# An antibody Fv against a ricin B lectin domain-containing protein, one trial at a time

The target is the ricin B lectin domain-containing protein from Paramarasmius palmivorus (possibly one domain of it).

Target: MPLPTQYYKVSNGGLFLALASETPNTPLSLQQDDGSSQMKWHTENQAGGAYYYLFSFYDGSTRKLGATVTTALAPDADVVGGTASKQWVITHAPGAASDIYSIVINGYAVTNNNGLVQLEAFDSTASSVPANQQWSFTKWQ

Starting antibody, heavy chain (HC) then light chain (LC), each numbered straight along the chain: VH: QVQLQQSGAELMKPGASVKISCKATGYSIGERVLAWVKQRPGHGLEWIGEIDPRNGDTNYNEKFKGKATFTADTSSNTAYMQLSSLTSEDSAVYYCARITKRNKIMYYWGQGTTLTVSS VL: DIQMTQTTSSLSASLGDRVTISCRASQDISRNLNWYQQKPDGTVKLLIYYALVLLSGVPSRFSGSGSGTDYSLTISNLEQEDIATYFCQQGKDDSLTFGGGTKLEIK

The two are predicted to dock like this:
């Protein structure tokens, strides 16, 4: 089921994707839900396809910082907040609950790497997505 | 669950060599850079260097060139640091740590290996 | 090499206090600064990376700040388990360096 354009909380392992600063290249982090706009993400579908921008409202303002990668796409690359937009392929994770998606760019998935939000290789041929690459999208409310 | 398990404490005589091991579980050691750190009382933490087992590249702190040699064995999922020509100045706790390549973040640390060099 | 200075080597405070530990780099490190906690038993853990990002699972009473050459770690509402030595470390260049550490004791 395609992910609708909406405001979401995005979580893995009970922790929520957050951006702690408007400073460009600040790494995304995983935090306990505190209700702050640091965890508020506008997931913006592009042309009805599988491509999305992920915009953070880290301080509750109208200023948008997008989830991006400013280094070469590779394992261990940090996902950061920045002004240069990247389009992510966001698709339902096979065999997972209906709100669980993978977030992918050029064969690399956004991964909870033991509390760090980083890229790792994504196996698009696998019958299931690794748990640390499964992201729950819950409406912000 | 990622863990780095280091070999046990060592008691060595001056002039000897020692090899400290760091065994990884929960990931393949060939996937990530591993750093080595020295801690002597009164000297804080010193970075010895790092090994990238993906291509065999090493980067040594100049202070430890000729003292430390890093190797990795992907078949046993274990990294090694050899210290040569031991002196009392080598008495310390040594840590291995998994380090990120770009941001040099040491987010997994081994438990430490105490080395005592005495006559 | 980029030199990292923690001018306070030892600090005593009371439970519930707010403490700040300073770290200065010899040149601009552009927030490529990490904070570590070493417990008395030798266990070392990452607390904060990129100067201000809290690692998941670290209590929210820990926070980091700073830019350029000047950085700090703040612990609010000090607890007994915070007895430790705190180290900053720069990750700007390929020759990593640590600050000298700040030993925190609770009276």
């Amino acid at each position: 089921m395609p992910l609708p354009t909406q405001y979401y909380k995005v979580s893995n392992g009970g922790l929520f994707l957050a951006l702690a600063s408007e400073t460009p290249n600040t790494p995304l982090s995983l935090q306990q839900d505190d209700g702050s706009s640091q965890m508020k993400w506008h997931t913006e579908n592009q042309a009805g396809g599988a491509y999305y921008y992920l915009f953070s409202f880290y301080d509750g303002s109208t200023r948008k910082l997008g989830a991006t990668v400013t280094t070469a796409l590779a394992p261990d690359a940090d996902v950061v907040g920045g002004t240069a937009s990247k389009q992510w392929v966001i698709t339902h994770a096979p065999g997972a609950a209906s709100d669980i998606y993978s977030i992918v760019i050029n064969g690399y998935a956004v991964t909870n790497n033991n509390g760090l939000v980083q890229l790792e290789a994504f196996d698009s041929t696998a019958s299931s997505v690794p748990a640390n690459q499964q992201w729950s999208f819950t409406k912000w409310q | 669950q990622v863990q780095l398990q280091q070999s046990g404490a060592e008691l060595m005589k001056p002039g000897a060599s020692v090899k400290i091991s760091c065994k990884a579980t929960g990931y393949s050691i060939g996937e990530r850079v591993l750093a080595w750190v020295k801690q002597r009382p009164g000297h804080g933490l010193e970075w010895i260097g790092e090994i990238d087992p993906r291509n065999g590249d090493t980067n040594y702190n100049e202070k430890f060139k000729g003292k430390a040699t890093f190797t990795a064995d992907t078949s046993s999922n274990t990294a090694y640091m050899q210290l040569s020509s031991l002196t009392s100045e080598d008495s310390a706790v040594y840590y291995c740590a998994r380090i990120t390549k770009r941001n040099k973040i040491m987010y997994y640390w081994g438990q430490g290996t105490t080395l005592t060099v005495s006559s | 090499d980029i030199q990292m200075t923690q001018t306070t080597s030892s600090l005593s405070a009371s439970l519930g206090d707010r403490v700040t530990i300073s770290c200065r780099a010899s040149q601009d490190i552009s927030r490529n600064l990490n904070w570590y906690q070493q417990k008395p038993d030798g266990t070392v853990k990452l607390l904060i990376y990129y100067a201000l990002v809290l690692l998941s699972g670290v209590p929210s009473r820990f926070s980091g700040s700073g830019s350029g050459t000047d950085y700090s770690l703040t612990i609010s509402n000090l607890e007994q388990e915070d007895i430790a030595t705190y180290f900053c470390q720069q990750g700007k260049d390929d020759s990593l360096t640590f600050g000298g550490g700040t030993k925190l004791e609770i009276k």

Every structure and every binding outcome below is computed; none has been measured.

## 1. HC Arg98→Met with HC Thr100→Asp

Tell me plainly whether HC Arg98→Met and HC Thr100→Asp, made together, help or harm the binder's predicted binding. They harm it, and by a wide margin. In the parent, Arg98 lightly touches the target's Asn114, and Thr100 lies lightly against its Asp76, Leu116 and Gln118. With the substitutions, the model finds no placement it trusts, so there are no new contacts to read. One likely contributor is Asp100, which brings a negative charge near the target's own Asp76. The parent stands.

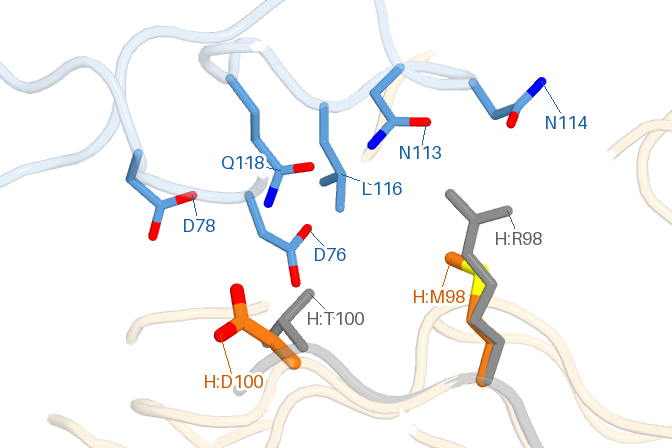
Close-up of HC Thr100→Asp and HC Arg98→Met laid onto the earlier design's pose, old side chains gray, new ones orange, and the target's Asp76, Asp78, Asn113, Asn114, Leu116 and Gln118 blue. Here and below, any dashes link polar atoms that lie close in one sampled model; the discussion ignores those that don't recur across predictions.

## 2. LC Tyr50→Phe, LC Val53→Thr and LC Leu55→Ile

What's the verdict on this trio in the second light-chain loop? Unfavourable, with much weaker predicted binding. The parent's Tyr50 rests against the target's Asn25, Thr26 and Pro27, Val53 against Pro27, and Leu55 grazes Asn114, Gly115 and Leu116. None of these contacts can be followed into the variant, whose pose is uncertain. The changes are modest in size, and the contacts don't explain so large a loss. The parent is kept.

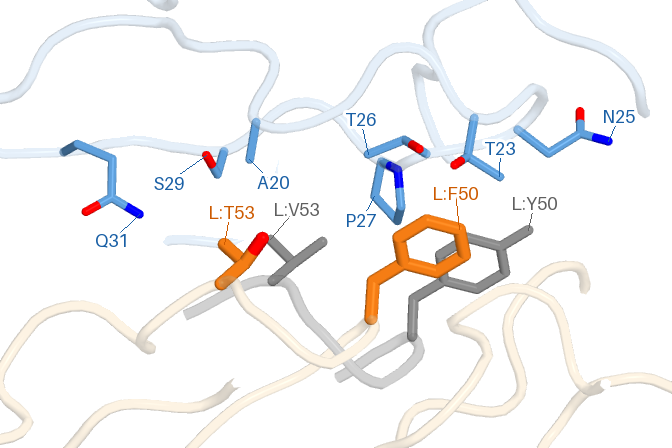
Close-up of LC Tyr50→Phe and LC Val53→Thr, with the target's Ala20, Thr23, Asn25, Thr26, Pro27, Ser29 and Gln31.

## 3. HC Tyr108→Asn with LC Val53→His

Is this double variant a stronger or weaker predicted binder than the parent? Weaker, by a long way. Tyr108 hydrogen-bonds to the target's Asn114 and lies against it, while Val53 touches Pro27. The variant has no reliable pose to compare. Asn is much shorter than Tyr, so it may not reach Asn114 as well, though His53 could share the blame. Neither substitution is carried forward.

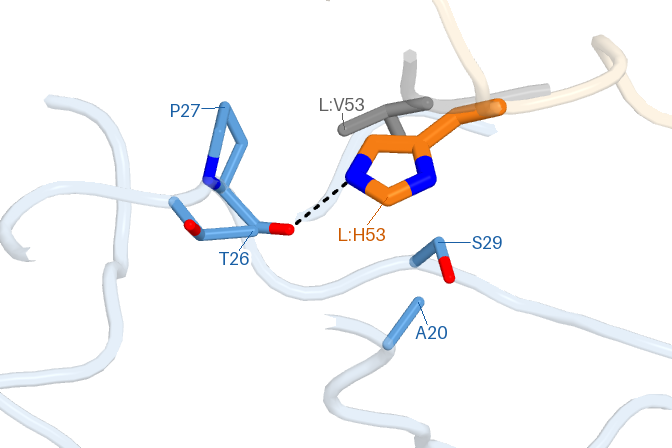
Close-up of LC Val53→His, with the target's Ala20, Thr26, Pro27 and Ser29.

## 4. HC Arg32→Ile, HC Thr100→His and HC Arg102→Gly

What's the binding verdict on these three heavy-chain substitutions? Unfavorable: far weaker binding is predicted. Arg32 is the striking loss, since in the parent it forms salt bridges with the target's Asp76 and Glu120. Ile carries no charge, so it cannot replace them, which probably matters here. Thr100 and Arg102 make only slight contacts, the latter with Thr71. The model cannot seat the variant confidently, and the three effects stay tangled. The parent remains.

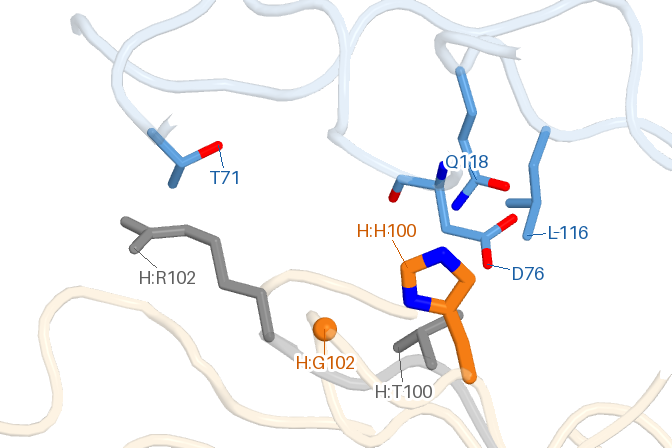
Close-up of HC Thr100→His and HC Arg102→Gly, with the target's Thr71, Asp76, Leu116 and Gln118.

## 5. LC Leu54→Asp with LC Ser56→Asp

Could you give a verdict on two new acids in LC: a help, a hindrance, or neither for predicted binding? A hindrance, and a severe one. Leu54 hydrogen-bonds to the target's Gln31 through its own backbone, so its side chain is not what makes that bond. Ser56 sits lightly beside Leu15, Leu30 and Gly115. A charge next to those two leucines is plausibly unwelcome, but the variant's pose is too unsure to show it. The parent holds.

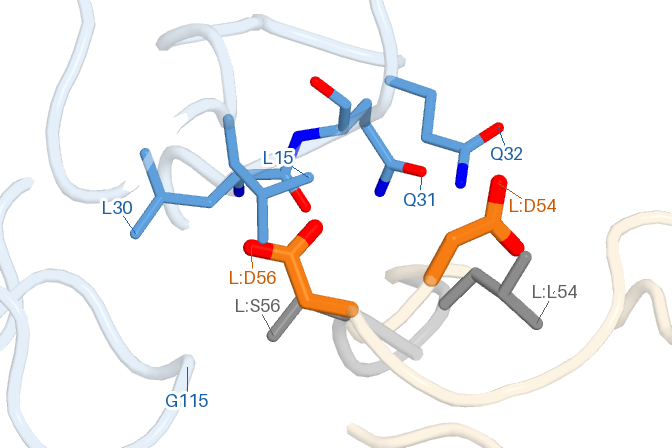
Close-up of LC Ser56→Asp and LC Leu54→Asp laid onto the earlier design's pose, with the target's Leu15, Leu30, Gln31, Gln32 and Gly115.

## 6. LC Tyr49→Leu with LC Tyr50→Phe

Tell me plainly whether changing these neighbouring tyrosines helps or harms predicted binding. It harms it greatly. Tyr49 lies against the target's Pro27 and Leu116; Tyr50 covers Asn25, Thr26 and Pro27. Leu gives up an aromatic ring, while Phe gives up only a hydroxyl. Either loss might count, but with no dependable pose, the trial cannot say which. The parent is unchanged.

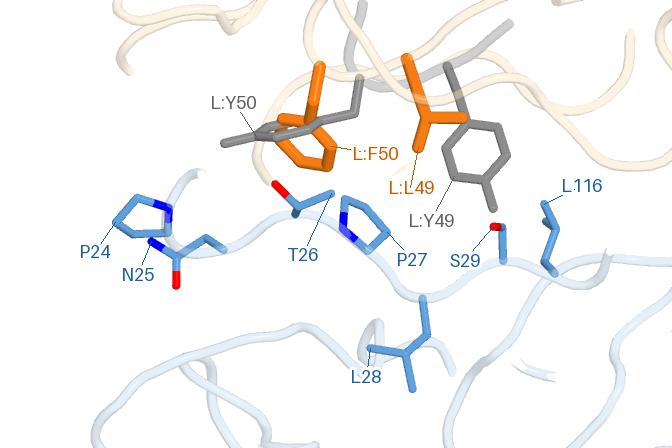
Close-up of LC Tyr50→Phe and LC Tyr49→Leu, with the target's Pro24, Asn25, Thr26, Pro27, Leu28, Ser29 and Leu116.

## 7. HC Arg102→Tyr with LC Tyr50→Arg

What's the verdict on this exchange, a tyrosine gained in HC and one lost in LC? Unfavourable, with much weaker modelled binding. Arg102 only brushes the target's Thr71, whereas Tyr50 has real contacts with Asn25, Thr26 and Pro27. None of those three is acidic, so Arg50 finds no opposite charge among them, a possible reason for the loss. The contacts of Tyr102 go unseen, because the pose is not trusted. Neither change is kept.

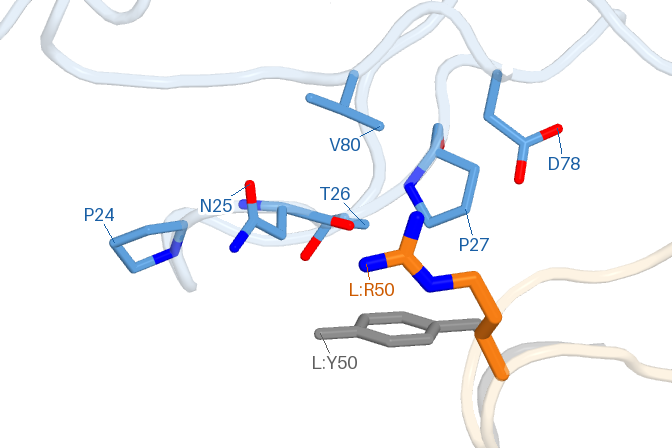
Close-up of LC Tyr50→Arg laid onto the earlier design's pose, with the target's Pro24, Asn25, Thr26, Pro27, Asp78 and Val80.

## 8. HC Tyr107→Met with LC Ser56→Asp

Is this pair a stronger or weaker predicted binder than the parent? Weaker, and markedly so. Tyr107 lies against the target's Asn114 and Leu116, and Met would offer them no aromatic ring. Asp56 again puts a charge near Leu15 and Leu30. Both are reasonable suspects, yet the model gives no firm pose and the trial cannot separate them. The parent continues.

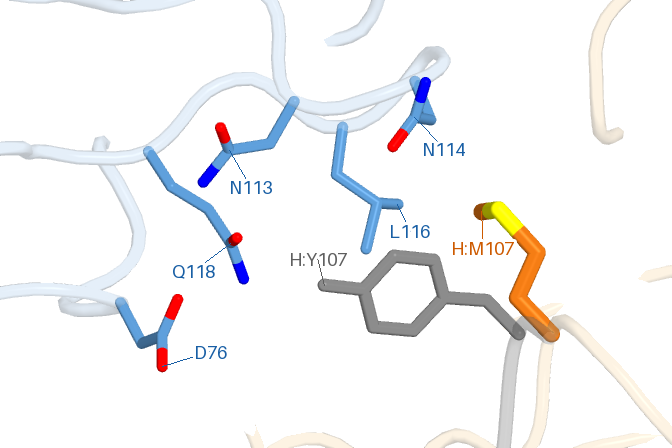
Close-up of HC Tyr107→Met, with the target's Asp76, Asn113, Asn114, Leu116 and Gln118.

## 9. LC Tyr49→Gly with LC Leu54→Gln

What's the binding verdict on this pair? Unfavorable: binding is predicted to be far weaker. Gly has no side chain, so whatever Tyr49's ring offers the target's Pro27 and Leu116 is gone, which likely hurts. Leu54's hydrogen bond to Gln31 comes from its backbone, so Gln54 need not have broken it. No trustworthy pose survives to settle the matter. The parent stays in place.

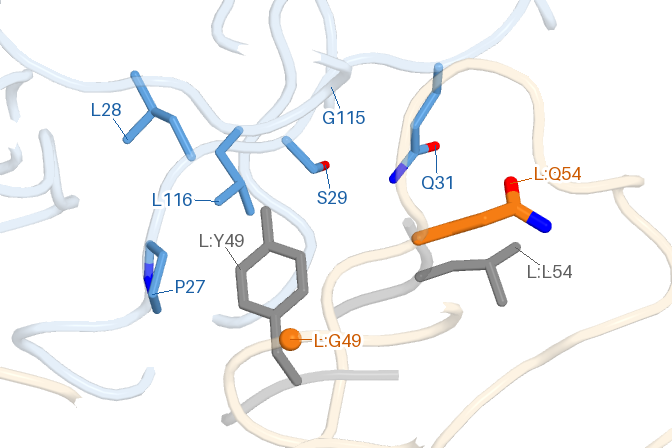
Close-up of LC Tyr49→Gly and LC Leu54→Gln, with the target's Pro27, Leu28, Ser29, Gln31, Gly115 and Leu116.

## 10. HC Tyr107→Phe with LC Tyr49→Trp

Could you give a verdict on trading one aromatic for another at two places: a help, a hindrance, or neither? A hindrance, with a large predicted loss. Tyr107 touches the target's Asn114 and Leu116, and Tyr49 touches Pro27 and Leu116. Both replacements keep a ring, so losing aromaticity is not the answer. The contacts offer no explanation, and the variant's placement is unclear. The parent survives.

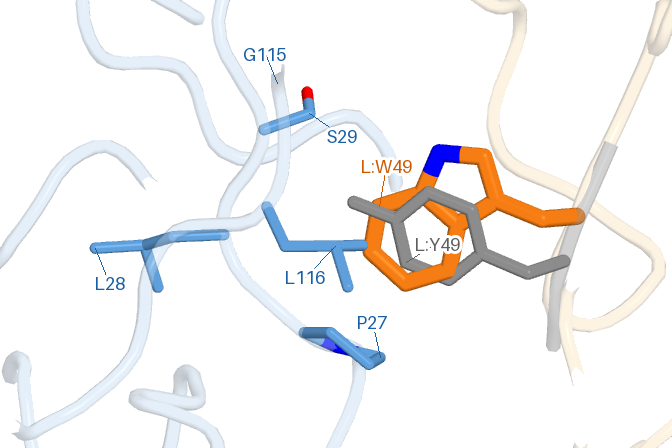
Close-up of LC Tyr49→Trp, with the target's Pro27, Leu28, Ser29, Gly115 and Leu116.

## 11. HC Arg32→Glu with LC Val53→Phe

Tell me plainly whether this pair helps or harms predicted binding. It harms it heavily. Arg32 holds salt bridges to the target's Asp76 and Glu120. Glu reverses the charge, so attraction would probably turn to repulsion. Val53, beside Pro27, becomes a much larger Phe, and its share of the loss is unknown, as the model reaches no secure pose. The parent is retained.

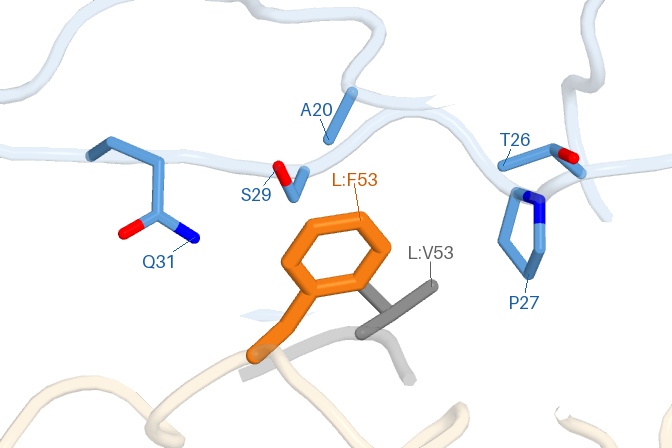
Close-up of LC Val53→Phe, with the target's Ala20, Thr26, Pro27, Ser29 and Gln31.

## 12. HC Thr100→Glu, HC Asn103→Ser and LC Tyr50→Leu

What's the verdict on these three together? Unfavourable, with much weaker computed binding. Thr100 sits lightly by the target's Asp76, Leu116 and Gln118; Asn103 hydrogen-bonds to Asp78; Tyr50 rests on Asn25, Thr26 and Pro27. Glu100 adds a negative charge near Asp76, a likely cost, but the other two changes may matter as much. Again the pose is not reliable enough to tell. The parent is still the starting design.

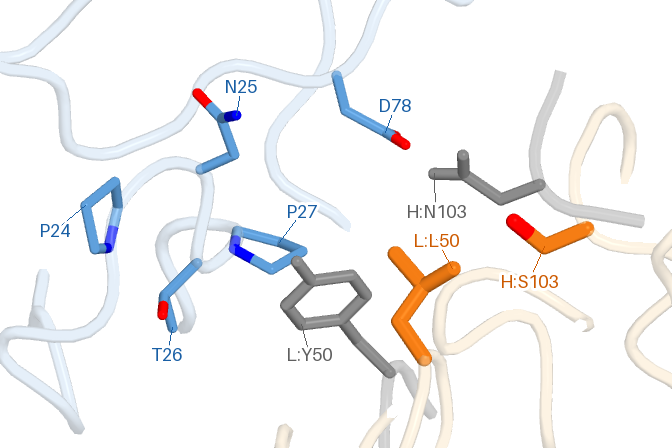
Close-up of LC Tyr50→Leu and HC Asn103→Ser, with the target's Pro24, Asn25, Thr26, Pro27 and Asp78.

## 13. HC Asn103→Arg with HC Ile105→Arg

Is this double-arginine variant a stronger or weaker predicted binder than the parent? Stronger, by a wide margin. Asn103 had a hydrogen bond to the target's Asp78, and Ile105 had no steady contact. Now both arginines form salt bridges with Asp78. Pairing positive with negative charge probably drives the gain, though the two are not tested apart. LC Arg31 loses its contact with Thr23. Both substitutions enter the new parent.

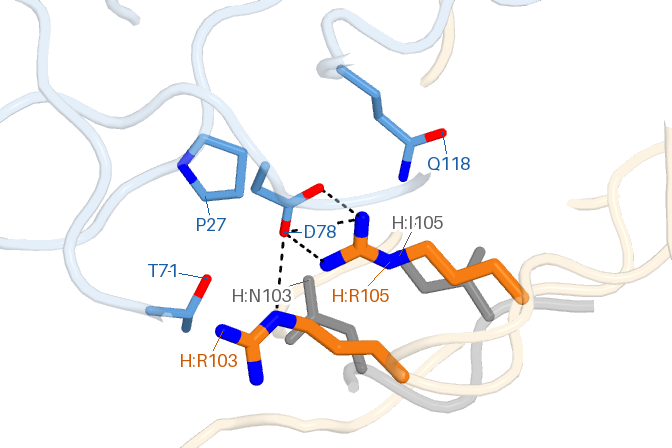
Close-up of HC Asn103→Arg and HC Ile105→Arg, with the target's Pro27, Thr71, Asp78 and Gln118.

## 14. HC Arg32→Lys with HC Tyr108→Arg

What's the binding verdict on this pair? Favorable: stronger binding is predicted, a plain gain. In this parent, Arg32 bridges to the target's Glu120 and hydrogen-bonds to Asn113; Lys32 forms salt bridges with both Asp76 and Glu120. Tyr108 lay against Asn114, and Arg108 hydrogen-bonds to it. HC Arg98 loses its hydrogen bond to Asn113. The second salt bridge may account for some of the gain, but the pair is not separated. Both are carried forward.

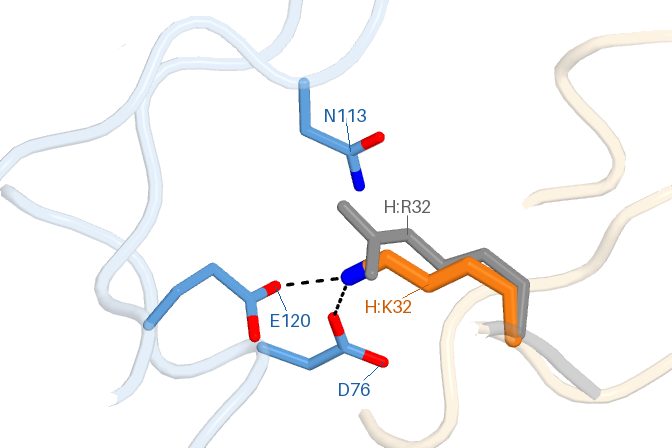
Close-up of HC Arg32→Lys, with the target's Asp76, Asn113 and Glu120.

## 15. HC Lys101→Arg, HC Arg102→Tyr and LC Leu55→Tyr

Could you give a verdict on these three: a help, a hindrance, or neither for predicted binding? A help, and a clear one. Lys101 met the target's Asp76 through a backbone hydrogen bond; Arg101 forms a salt bridge with it. Tyr102 touches Asp76 and Ala77, where Arg102 touched only Ala77. Tyr55 keeps Leu55's contacts with Gly115 and Leu116 and adds a hydrogen bond to the backbone of Asn114. Elsewhere, HC Arg98 regains Asn113, HC Arg103 hydrogen-bonds to the backbone of Asn25, and LC Leu52 touches Ser21. The added contacts fit the gain, without ranking the three. All become part of the parent.

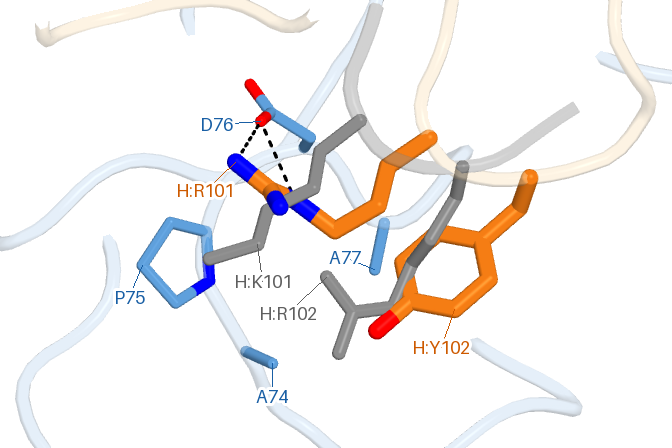
Close-up of HC Arg102→Tyr and HC Lys101→Arg, with the target's Ala74, Pro75, Asp76 and Ala77.

## The best design

The last parent is the best design overall, predicted to bind far better than the start.

Final antibody, HC then LC: VH: QVQLQQSGAELMKPGASVKISCKATGYSIGEKVLAWVKQRPGHGLEWIGEIDPRNGDTNYNEKFKGKATFTADTSSNTAYMQLSSLTSEDSAVYYCARITRYRKRMYRWGQGTTLTVSS VL: DIQMTQTTSSLSASLGDRVTISCRASQDISRNLNWYQQKPDGTVKLLIYYALVLYSGVPSRFSGSGSGTDYSLTISNLEQEDIATYFCQQGKDDSLTFGGGTKLEIK

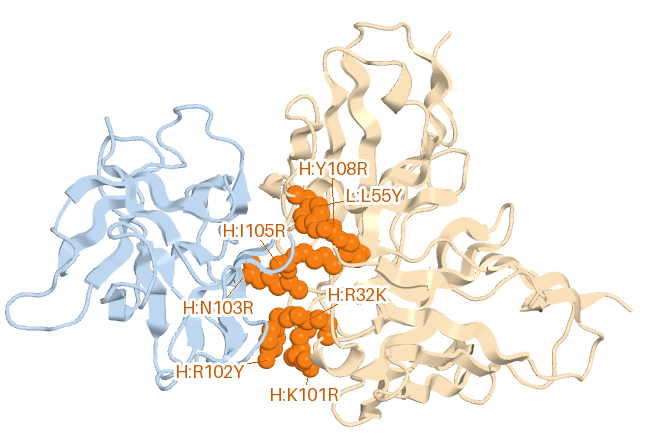
The whole final complex, target pale blue and binder pale orange, with side chains that differ from the start as orange spheres.

## What this target wants from a binder

The predictions favor positive charge in HC facing the target's acids. Lys32 serves Asp76 and Glu120, Arg101 serves Asp76, and Arg105 serves Asp78. Arg103 ends on Asn25 instead. At position 32, the neutral and the negative replacement both came with large predicted losses, though always in company.

They also favor keeping tyrosines at HC 107 and at LC 49 and 50, around Asn25, Thr26, Pro27, Asn114 and Leu116. Every replacement tried there went with a much weaker prediction, even the aromatic ones, but never alone. Tyrosine at LC 55 and HC 102 belongs to the best design; at HC 102 it also appeared in a losing pair, so its surroundings may matter. Arg108 came in with a gain, yet makes no listed contact in the final design.

What to avoid, on these predictions, is acid at HC 32 or 100, near the target's own acids, and at LC 56, beside its leucines. LC Val53 and Leu54 are best left alone until they are tested singly: each change there came with a loss that other substitutions could explain.